# A nanobody against a VRR-NUC domain

The target was a VRR-NUC domain-containing protein from a Candidatus Kaiserbacteria bacterium, and the sequence used may be only one domain of it.

Target sequence: MHRAARRDKNEAEIIEALRRHGYSVDQVDSDGTPDLLVGFAGINLLMEVKSKSGKLTKPQVKWHEHWGGQKAIIRSVDEALNVAEGYFNA

Starting nanobody: QVQLQESGGGLVQAGGSLTLSCAVSGLTRIINAMGWFRQAPGKEREFVAAIANLRGRTYYTDSVKGRFTISRDNAKNTVFLQMNSLKPEDTAVYYCAANTIILWSDPDDEELYSYWGQGTQVTVSS

The two are predicted to dock like this:
């Protein structure tokens, strides 16, 4: 239980930073799916939050292979903001 | 189905140059990055270079920086690898790969690439 709290803290910081920059953010609680649904300017992006060295689990690999919509992997606040800025303002 | 086809491989003398091309067809998915990997005889496949749609960012493994340049022609869905100052240790089968995930880091993780070409041989003689 308490090991998950470190991942939750990283994710919480990312959510907070995205919201401060004007993005809509919700958490997705489904096995294998990306952690965050991010919205801006009429479109959506799913973001998988991983630790510095974290790898996708087998369910996550399967989900990413099958999913036809846009998705990203991010590991920090800076990555999340850069990805969001590039994706939504492209 | 997304399909990748490499071309441009061949035999070249050390110090020479080659340009590899990778044509993408069957675009049923948005491709967010394309890259080149290579496999030398008796070795594991290794990352060479990648170019991301996001901001056109490029990535290179250290051994090719300054010698190789990756680029893309969005109008033709084609990615190029310009290889200059070739060395015998660049001899390998070069594979084009594509992924559908937006990556800011980890362009060298081949497990994130869903589509692969069949490979093109590059041989650099001394």
């Amino acid at each position: 239980m308490h090991r998950a709290a470190r991942r939750d803290k990283n994710e919480a910081e990312i959510i907070e930073a995205l919201r401060r920059h004007g993005y809509s953010v919700d958490q997705v609680d489904s096995d294998g799916t990306p952690d965050l649904l991010v919205g801006f300017a009429g479109i959506n992006l799913l973001m998988e939050v991983k630790s510095k060295s974290g790898k996708l689990t087998k369910p996550q690999v399967k989900w990413h292979e099958h999913w036809g919509g846009q998705k990203a992997i991010i590991r920090s606040v800076d990555e999340a903001l850069n990805v969001a800025e590039g994706y939504f303002n492209a | 189905q997304v399909q990748l086809q490499e071309s441009g491989g061949g035999l070249v003398q050390a110090g020479g140059s080659l340009t590899l091309s990778c044509a993408v067809s069957g675009l049923t998915r948005i491709i967010n990055a394309m890259g080149w990997f290579r496999q030398a005889p008796g070795k594991e496949r290794e990352f060479v270079a990648a170019i991301a749609n996001l901001r056109g960012r490029t990535y290179y493994t250290d051994s090719v920086k300054g010698r190789f340049t990756i680029s893309r022609d969005n109008a033709k869905n084609t990615v190029f690898l310009q290889m200059n100052s070739l060395k015998p240790e660049d001899t390998a089968v070069y594979y084009c790969a594509a992924n559908t995930i937006i990556l800011w880091s980890d362009p060298d993780d081949e497990e994130l690439y869903s589509y692969w070409g069949q490979g093109t041989q590059v041989t650099v003689s001394s």

Numbering runs sequentially along each chain, not by an antibody scheme. The target's site centered on a strand running through Lys71, Ala72 and Ile73. One flanking helix carried His64 and Glu65, and another ran from Glu79 to Tyr87.

All structures and binding outcomes here came from calculation, and none was measured. Each step mutated the best nanobody so far, called the template, and was compared with it.

## CDR2 and the target helix

Step 1 was Leu54→Ile + Arg55→Gly. Leu54 had rested against target Val83 and Gly86, and Arg55 had formed a salt bridge with target Glu85. The variant was predicted to bind worse and was dropped. Ile54 lay against target Gly86 and Tyr87, while Gly55 made no lasting contact. Losing the arginine's interaction with nothing in its place was a plausible cost, though the mutations were not separated.

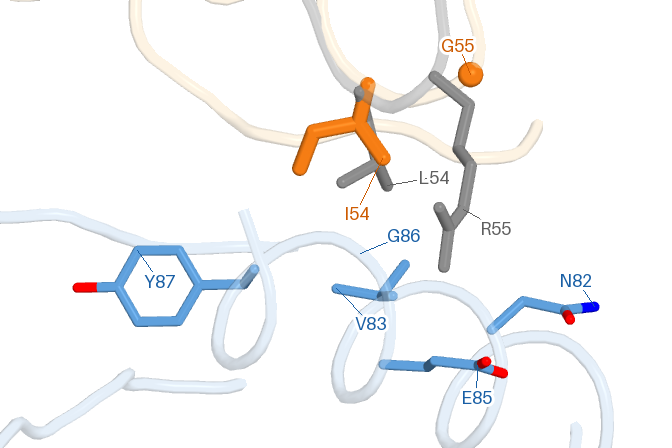
Leu54→Ile + Arg55→Gly near target Val83, Glu85, Gly86 and Tyr87, with old side chains gray, new ones orange and target residues blue. Throughout, dashed lines are the polar contacts of just the one model drawn; the text goes by what most predictions agree on, which may be fewer bonds.

## Around the target strand

Step 2 combined Asn32→Asp + Leu112→Glu. Asn32 in CDR1 had hydrogen-bonded to target Gln70, and Leu112 in CDR3 had covered target Leu56 and Ile73. The calculation strongly disfavored the pair, which was discarded. No reliable binding pose emerged. Placing a carboxylate against hydrophobic side chains may have been costly, but Asp32 could also have contributed.

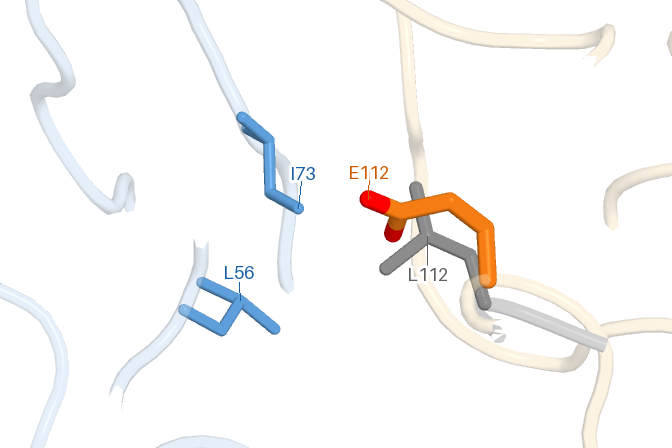
Leu112→Glu overlaid on the template's pose, beside target Leu56 and Ile73.

Step 3 introduced Arg29→Thr + Leu103→Phe. Arg29 in CDR1 had hydrogen-bonded to the target backbone at Glu65, His66 and Trp67 and touched Gly68, despite the like charge of target Lys71 nearby. Leu103 in CDR3 had leaned on target Ile73. The modelled interaction became much weaker, and the template stayed. The variant could not be placed with confidence. Threonine may have been too short to reach that backbone, or phenylalanine too bulky for its spot.

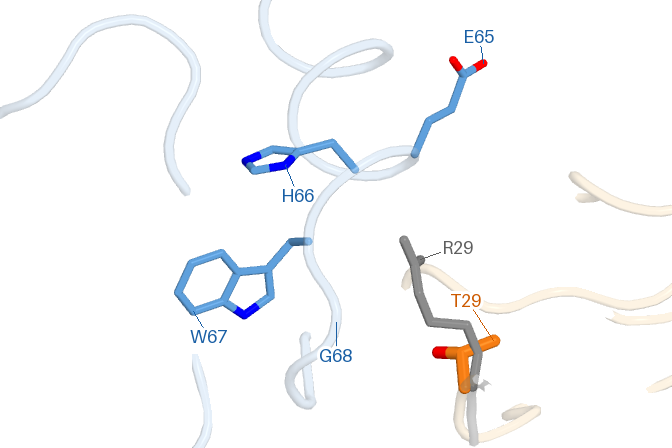
Arg29→Thr superimposed on the template's pose, with target Glu65, His66, Trp67 and Gly68.

In step 4, the mutations were Leu54→Thr + Thr100→Asp. Leu54 had contacted target Val83 and Gly86, and Thr100 in CDR3 had hydrogen-bonded to target Lys71. Predicted binding was essentially unchanged, so neither was kept. Asp100 formed a salt bridge with that lysine, while Thr54 only grazed target Asn82. A gain in charge pairing may have offset lost packing, or both changes may have mattered little.

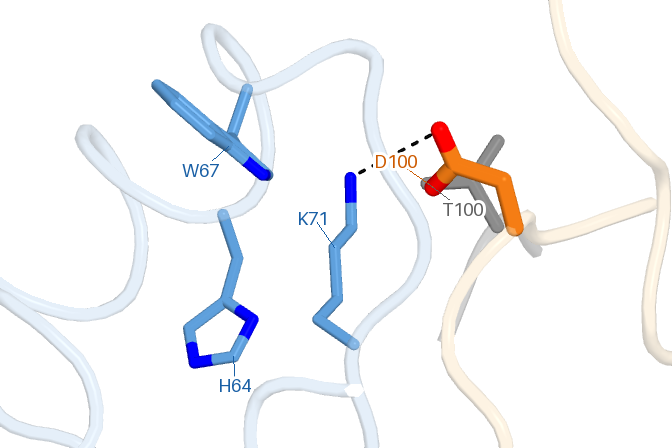
Thr100→Asp with target His64, Trp67 and Lys71.

Step 5 made Ile101→Val + Ser105→Leu in CDR3. Ile101 had nestled among target His64, Lys71, Ala72 and Ile73, and Ser105 had hydrogen-bonded to target Glu79. This variant was predicted to bind far worse and was set aside. Its position on the target was uncertain. Valine offered less hydrophobic surface and leucine had no hydroxyl for the glutamate, so either could have been responsible.

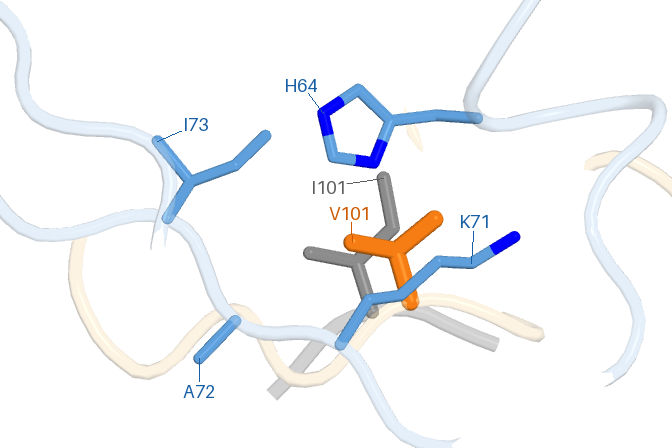
Ile101→Val beside target His64, Lys71, Ala72 and Ile73.

## The base of CDR3 and the CDR2 loop

Step 6 was Asn99→Thr, at a CDR3 position with no persistent target contact. The calculation favored it, and it became the template. Thr99 made no lasting contact either. Elsewhere, Arg29 lost its bond to the backbone of target Trp67, Ile102 lost contact with target Val83, and Leu112 with target Ile73. The contacts did not explain the gain, which might have reflected the loop's own conformation.

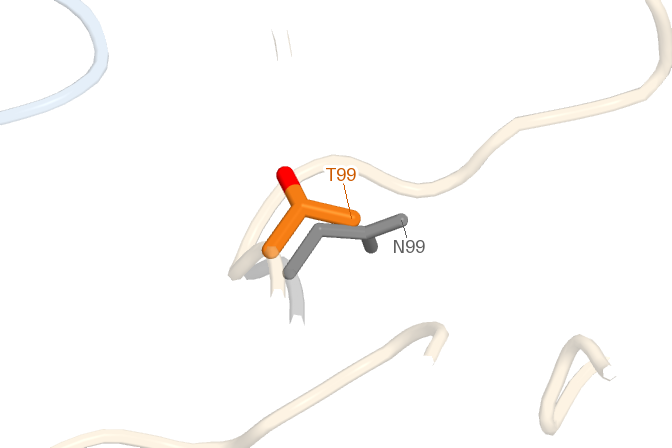
Asn99→Thr, with no target residue close enough to be drawn.

Step 7 paired Leu54→Ile + Gly56→Asp in CDR2. Leu54 had sat against target Val83 and Gly86, while Gly56 had no regular partner. The modelled interaction grew stronger, and both mutations were carried forward. Ile54 met target Gly86 and Tyr87, and Asp56 made no steady contact. Farther off, binder Asp109 gained a salt bridge with target Lys55, Leu112 regained target Ile73, and Asp106 lost some packing against target Arg75.

These shifts may have helped, but neither mutation could be credited alone. Since Ile54 was tolerated here, Gly55 became the likelier liability in step 1.

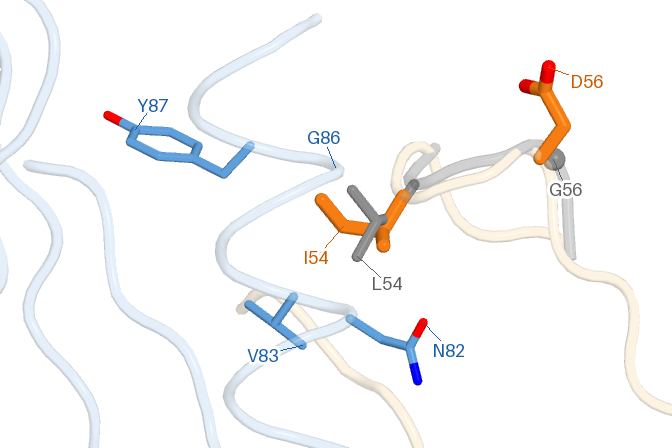
Leu54→Ile + Gly56→Asp near target Asn82, Val83, Gly86 and Tyr87.

Step 8 brought Arg55→Tyr + Pro107→Ala. Arg55 had made a hydrogen bond to target Asn82 and a salt bridge to target Glu85. Pro107 in CDR3 had made no sustained contact. The variant was predicted to bind better and replaced the template. Tyr55 lay over target Gly86 and hydrogen-bonded to its backbone, while Ala107 stayed clear of the target.

Ile54 moved from target Tyr87 to Val83, and Leu103 regained target Ile73. Ile102 lost packing against target Lys71, as did Leu112 against target Leu56. Glycine leaves a helix surface open to a flat ring, which may explain why the salt bridge was dispensable, although Ala107 could have shared in the gain.

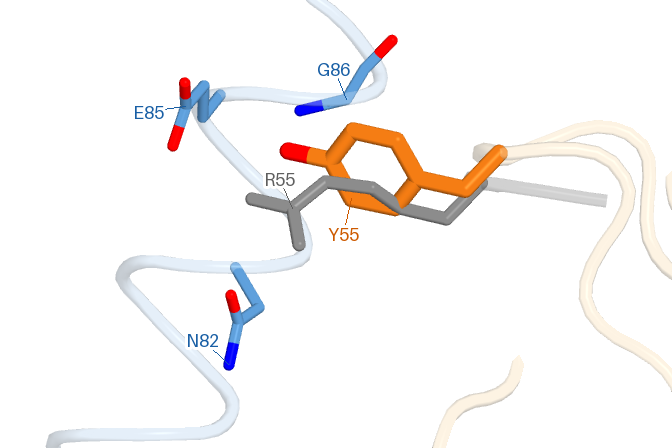
Arg55→Tyr with target Asn82, Glu85 and Gly86.

## CDR3 between strand and helix

Step 9 tested Trp104→His. The tryptophan had spread across target Glu79, Asn82 and Val83. Predicted binding weakened, and Trp104 was retained. Histidine touched the same residues, while Ile54 picked up target Tyr87 and binder Arg57 hydrogen-bonded to target Asn82. The smaller, more polar ring probably buried this stretch of helix less effectively.

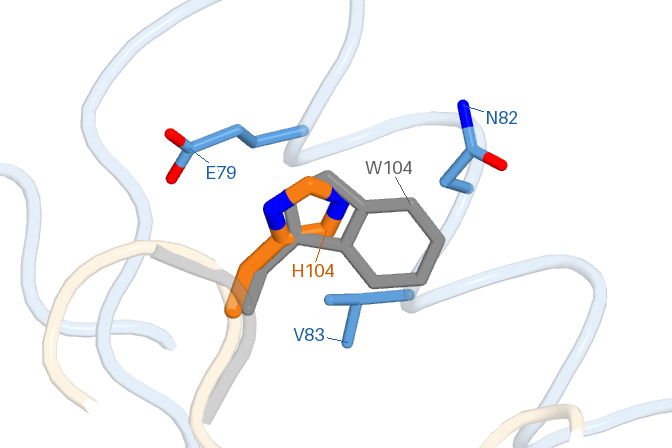
Trp104→His against target Glu79, Asn82 and Val83.

Step 10 was Ile102→Phe. Ile102 had made backbone-to-backbone hydrogen bonds with target Lys71 and Ile73, with its side chain among target Ala72, Val83 and Tyr87. The calculation disfavored the mutation, and it was not kept. Phenylalanine preserved the backbone bonds and added contacts with target Leu45, Gln70 and Lys71, but lost Val83. The ring apparently fitted the pocket less well despite its wider reach.

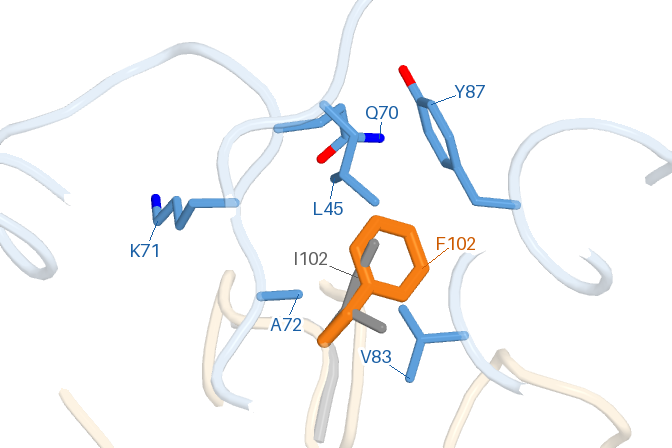
Ile102→Phe among target Leu45, Gln70, Lys71, Ala72, Val83 and Tyr87.

Step 11 joined Ile54→Val + Ile102→Lys. Ile54 had touched target Val83 and Gly86, and Ile102 had occupied the neighboring pocket. The modelled interaction weakened sharply, and the template stood. No dependable pose was found. A charge in the hydrophobic pocket seemed more disruptive than a slightly shorter side chain at 54, though this step alone could not show that.

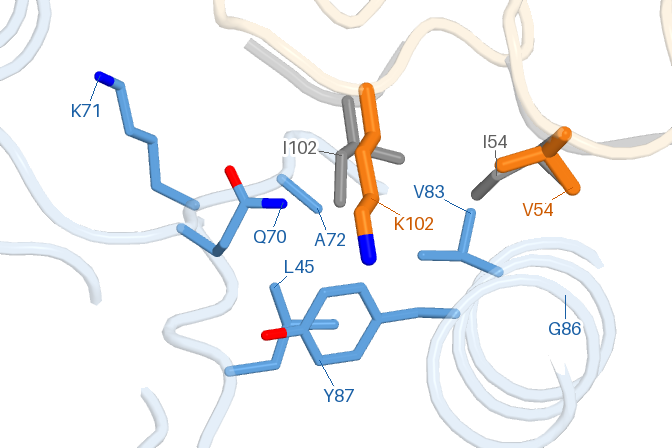
Ile54→Val + Ile102→Lys laid onto the template's pose, with target Leu45, Ala72, Val83, Gly86 and Tyr87.

## Rim and center of the site

Step 12 made Arg29→Ile + Asp106→Glu. Arg29 had hydrogen-bonded to the backbone of target Glu65, and Asp106 in CDR3 had formed a salt bridge with target Arg75. The pair was predicted to bind worse and was dropped. Glu106 kept the bridge and added packing against that arginine, whereas Ile29 lost steady contact with the target. The missing backbone bond was the more evident cost, but it was not isolated.

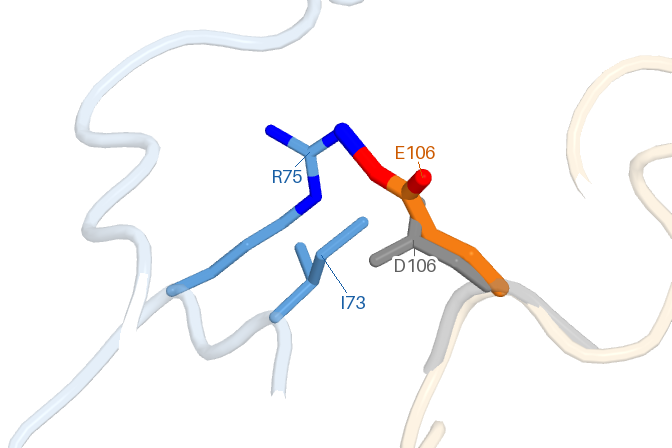
Asp106→Glu beside target Ile73 and Arg75.

Step 13 applied Ile102→Lys alone, replacing the side chain that sat among target Ala72, Val83 and Tyr87. It was heavily disfavored by the calculation and was discarded. Again no credible pose emerged, so lysine was enough to account for step 11. Burying its charge, close to target Lys71, was the likely penalty.

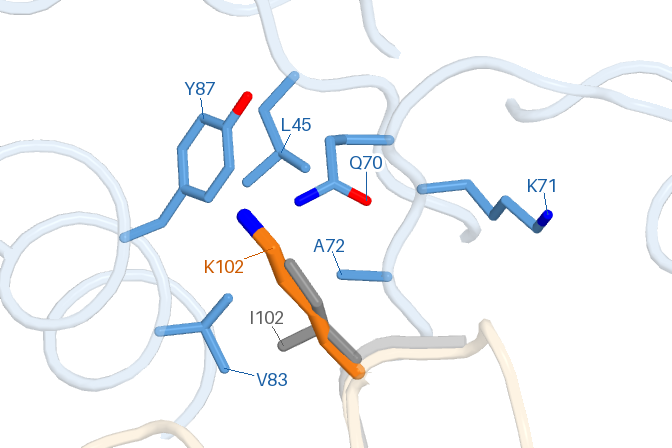
Ile102→Lys overlaid on the template's pose, among target Leu45, Gln70, Lys71, Ala72, Val83 and Tyr87.

Step 14 reversed a charge in CDR3 with Glu111→Arg. The glutamate had only brushed target Val61. The modelled interaction stayed about as strong, and the template was unchanged. Arg111 hydrogen-bonded to the backbone of target Leu56. At this peripheral position, the bond may have been worth little more than one to water.

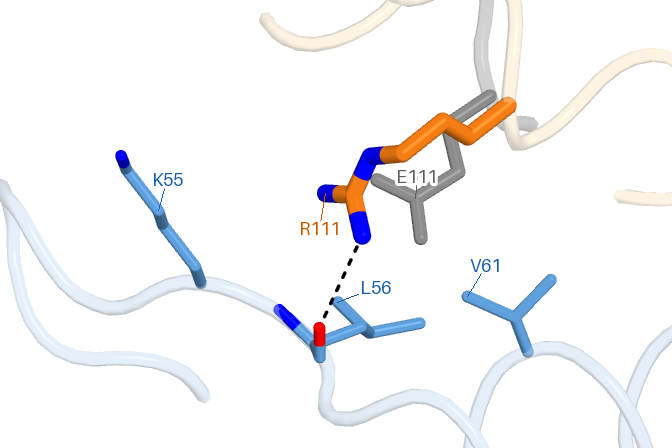
Glu111→Arg near target Lys55, Leu56 and Val61.

Step 15 was Ile102→Val, shortening the side chain that touched target Ala72, Val83 and Tyr87. The variant was predicted to bind worse, so isoleucine stayed. Valine kept the backbone bonds and contacted target Lys71 and Ala72, but reached neither Val83 nor Tyr87. Ile54 picked up target Tyr87, yet the pocket was probably left underfilled.

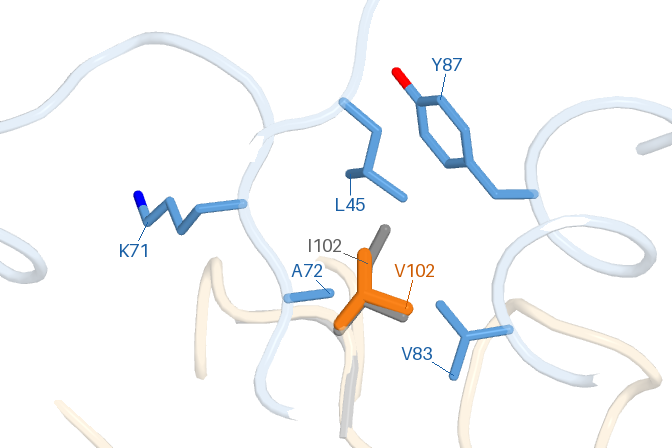
Ile102→Val with target Leu45, Lys71, Ala72, Val83 and Tyr87.

Step 16 combined Arg29→Tyr + Thr100→Ile. Arg29 had bonded to the backbone of target Glu65, and Thr100 to target Lys71. Predicted binding fell steeply, and neither mutation was adopted. Tyr29 found no stable partner, and Ile100 lay against target Gly68 and Lys71 without a hydrogen bond. The new packing apparently could not replace the lost polar interactions.

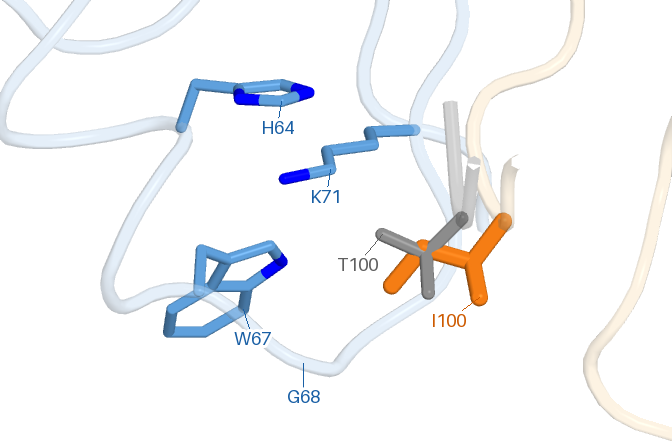
Thr100→Ile with target His64, Trp67, Gly68 and Lys71.

## The whole interface

The best design was the template from step 8, carrying Leu54→Ile + Arg55→Tyr + Gly56→Asp + Asn99→Thr + Pro107→Ala. It was predicted to bind far better than the starting nanobody, with a confidently modelled interface.

Final nanobody: QVQLQESGGGLVQAGGSLTLSCAVSGLTRIINAMGWFRQAPGKEREFVAAIANIYDRTYYTDSVKGRFTISRDNAKNTVFLQMNSLKPEDTAVYYCAATTIILWSDADDEELYSYWGQGTQVTVSS

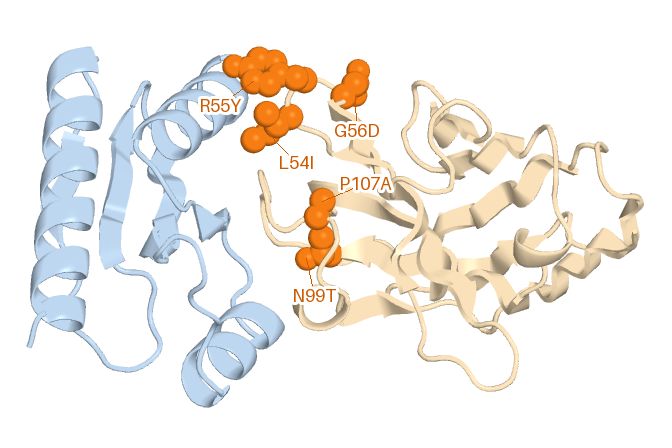
The final complex, with the target pale blue, the binder pale orange and side chains that differ from the start as orange spheres.

The predictions favored a CDR3 whose backbone paired with target Lys71 and Ile73, flanked by hydrophobic Ile101 and Leu103. Binder position 102 was best served by isoleucine, with valine apparently too small, phenylalanine poorly shaped and lysine the most damaging. Along the target helix, the calculation preferred tryptophan to histidine at binder position 104. It also favored a design with Ile54 and Tyr55 covering target Val83 and Gly86.

Around this core, the favored designs kept polar partners: Arg29 for the backbone of target Glu65, Asn32 for target Gln70, Thr100 for target Lys71, Ser105 for target Glu79 and Asp106 for target Arg75. The evidence for these was less direct, since they were only mutated in pairs. Overall, the predictions argued against putting charges on hydrophobic patches, shrinking core side chains or removing hydrogen bonds without a replacement.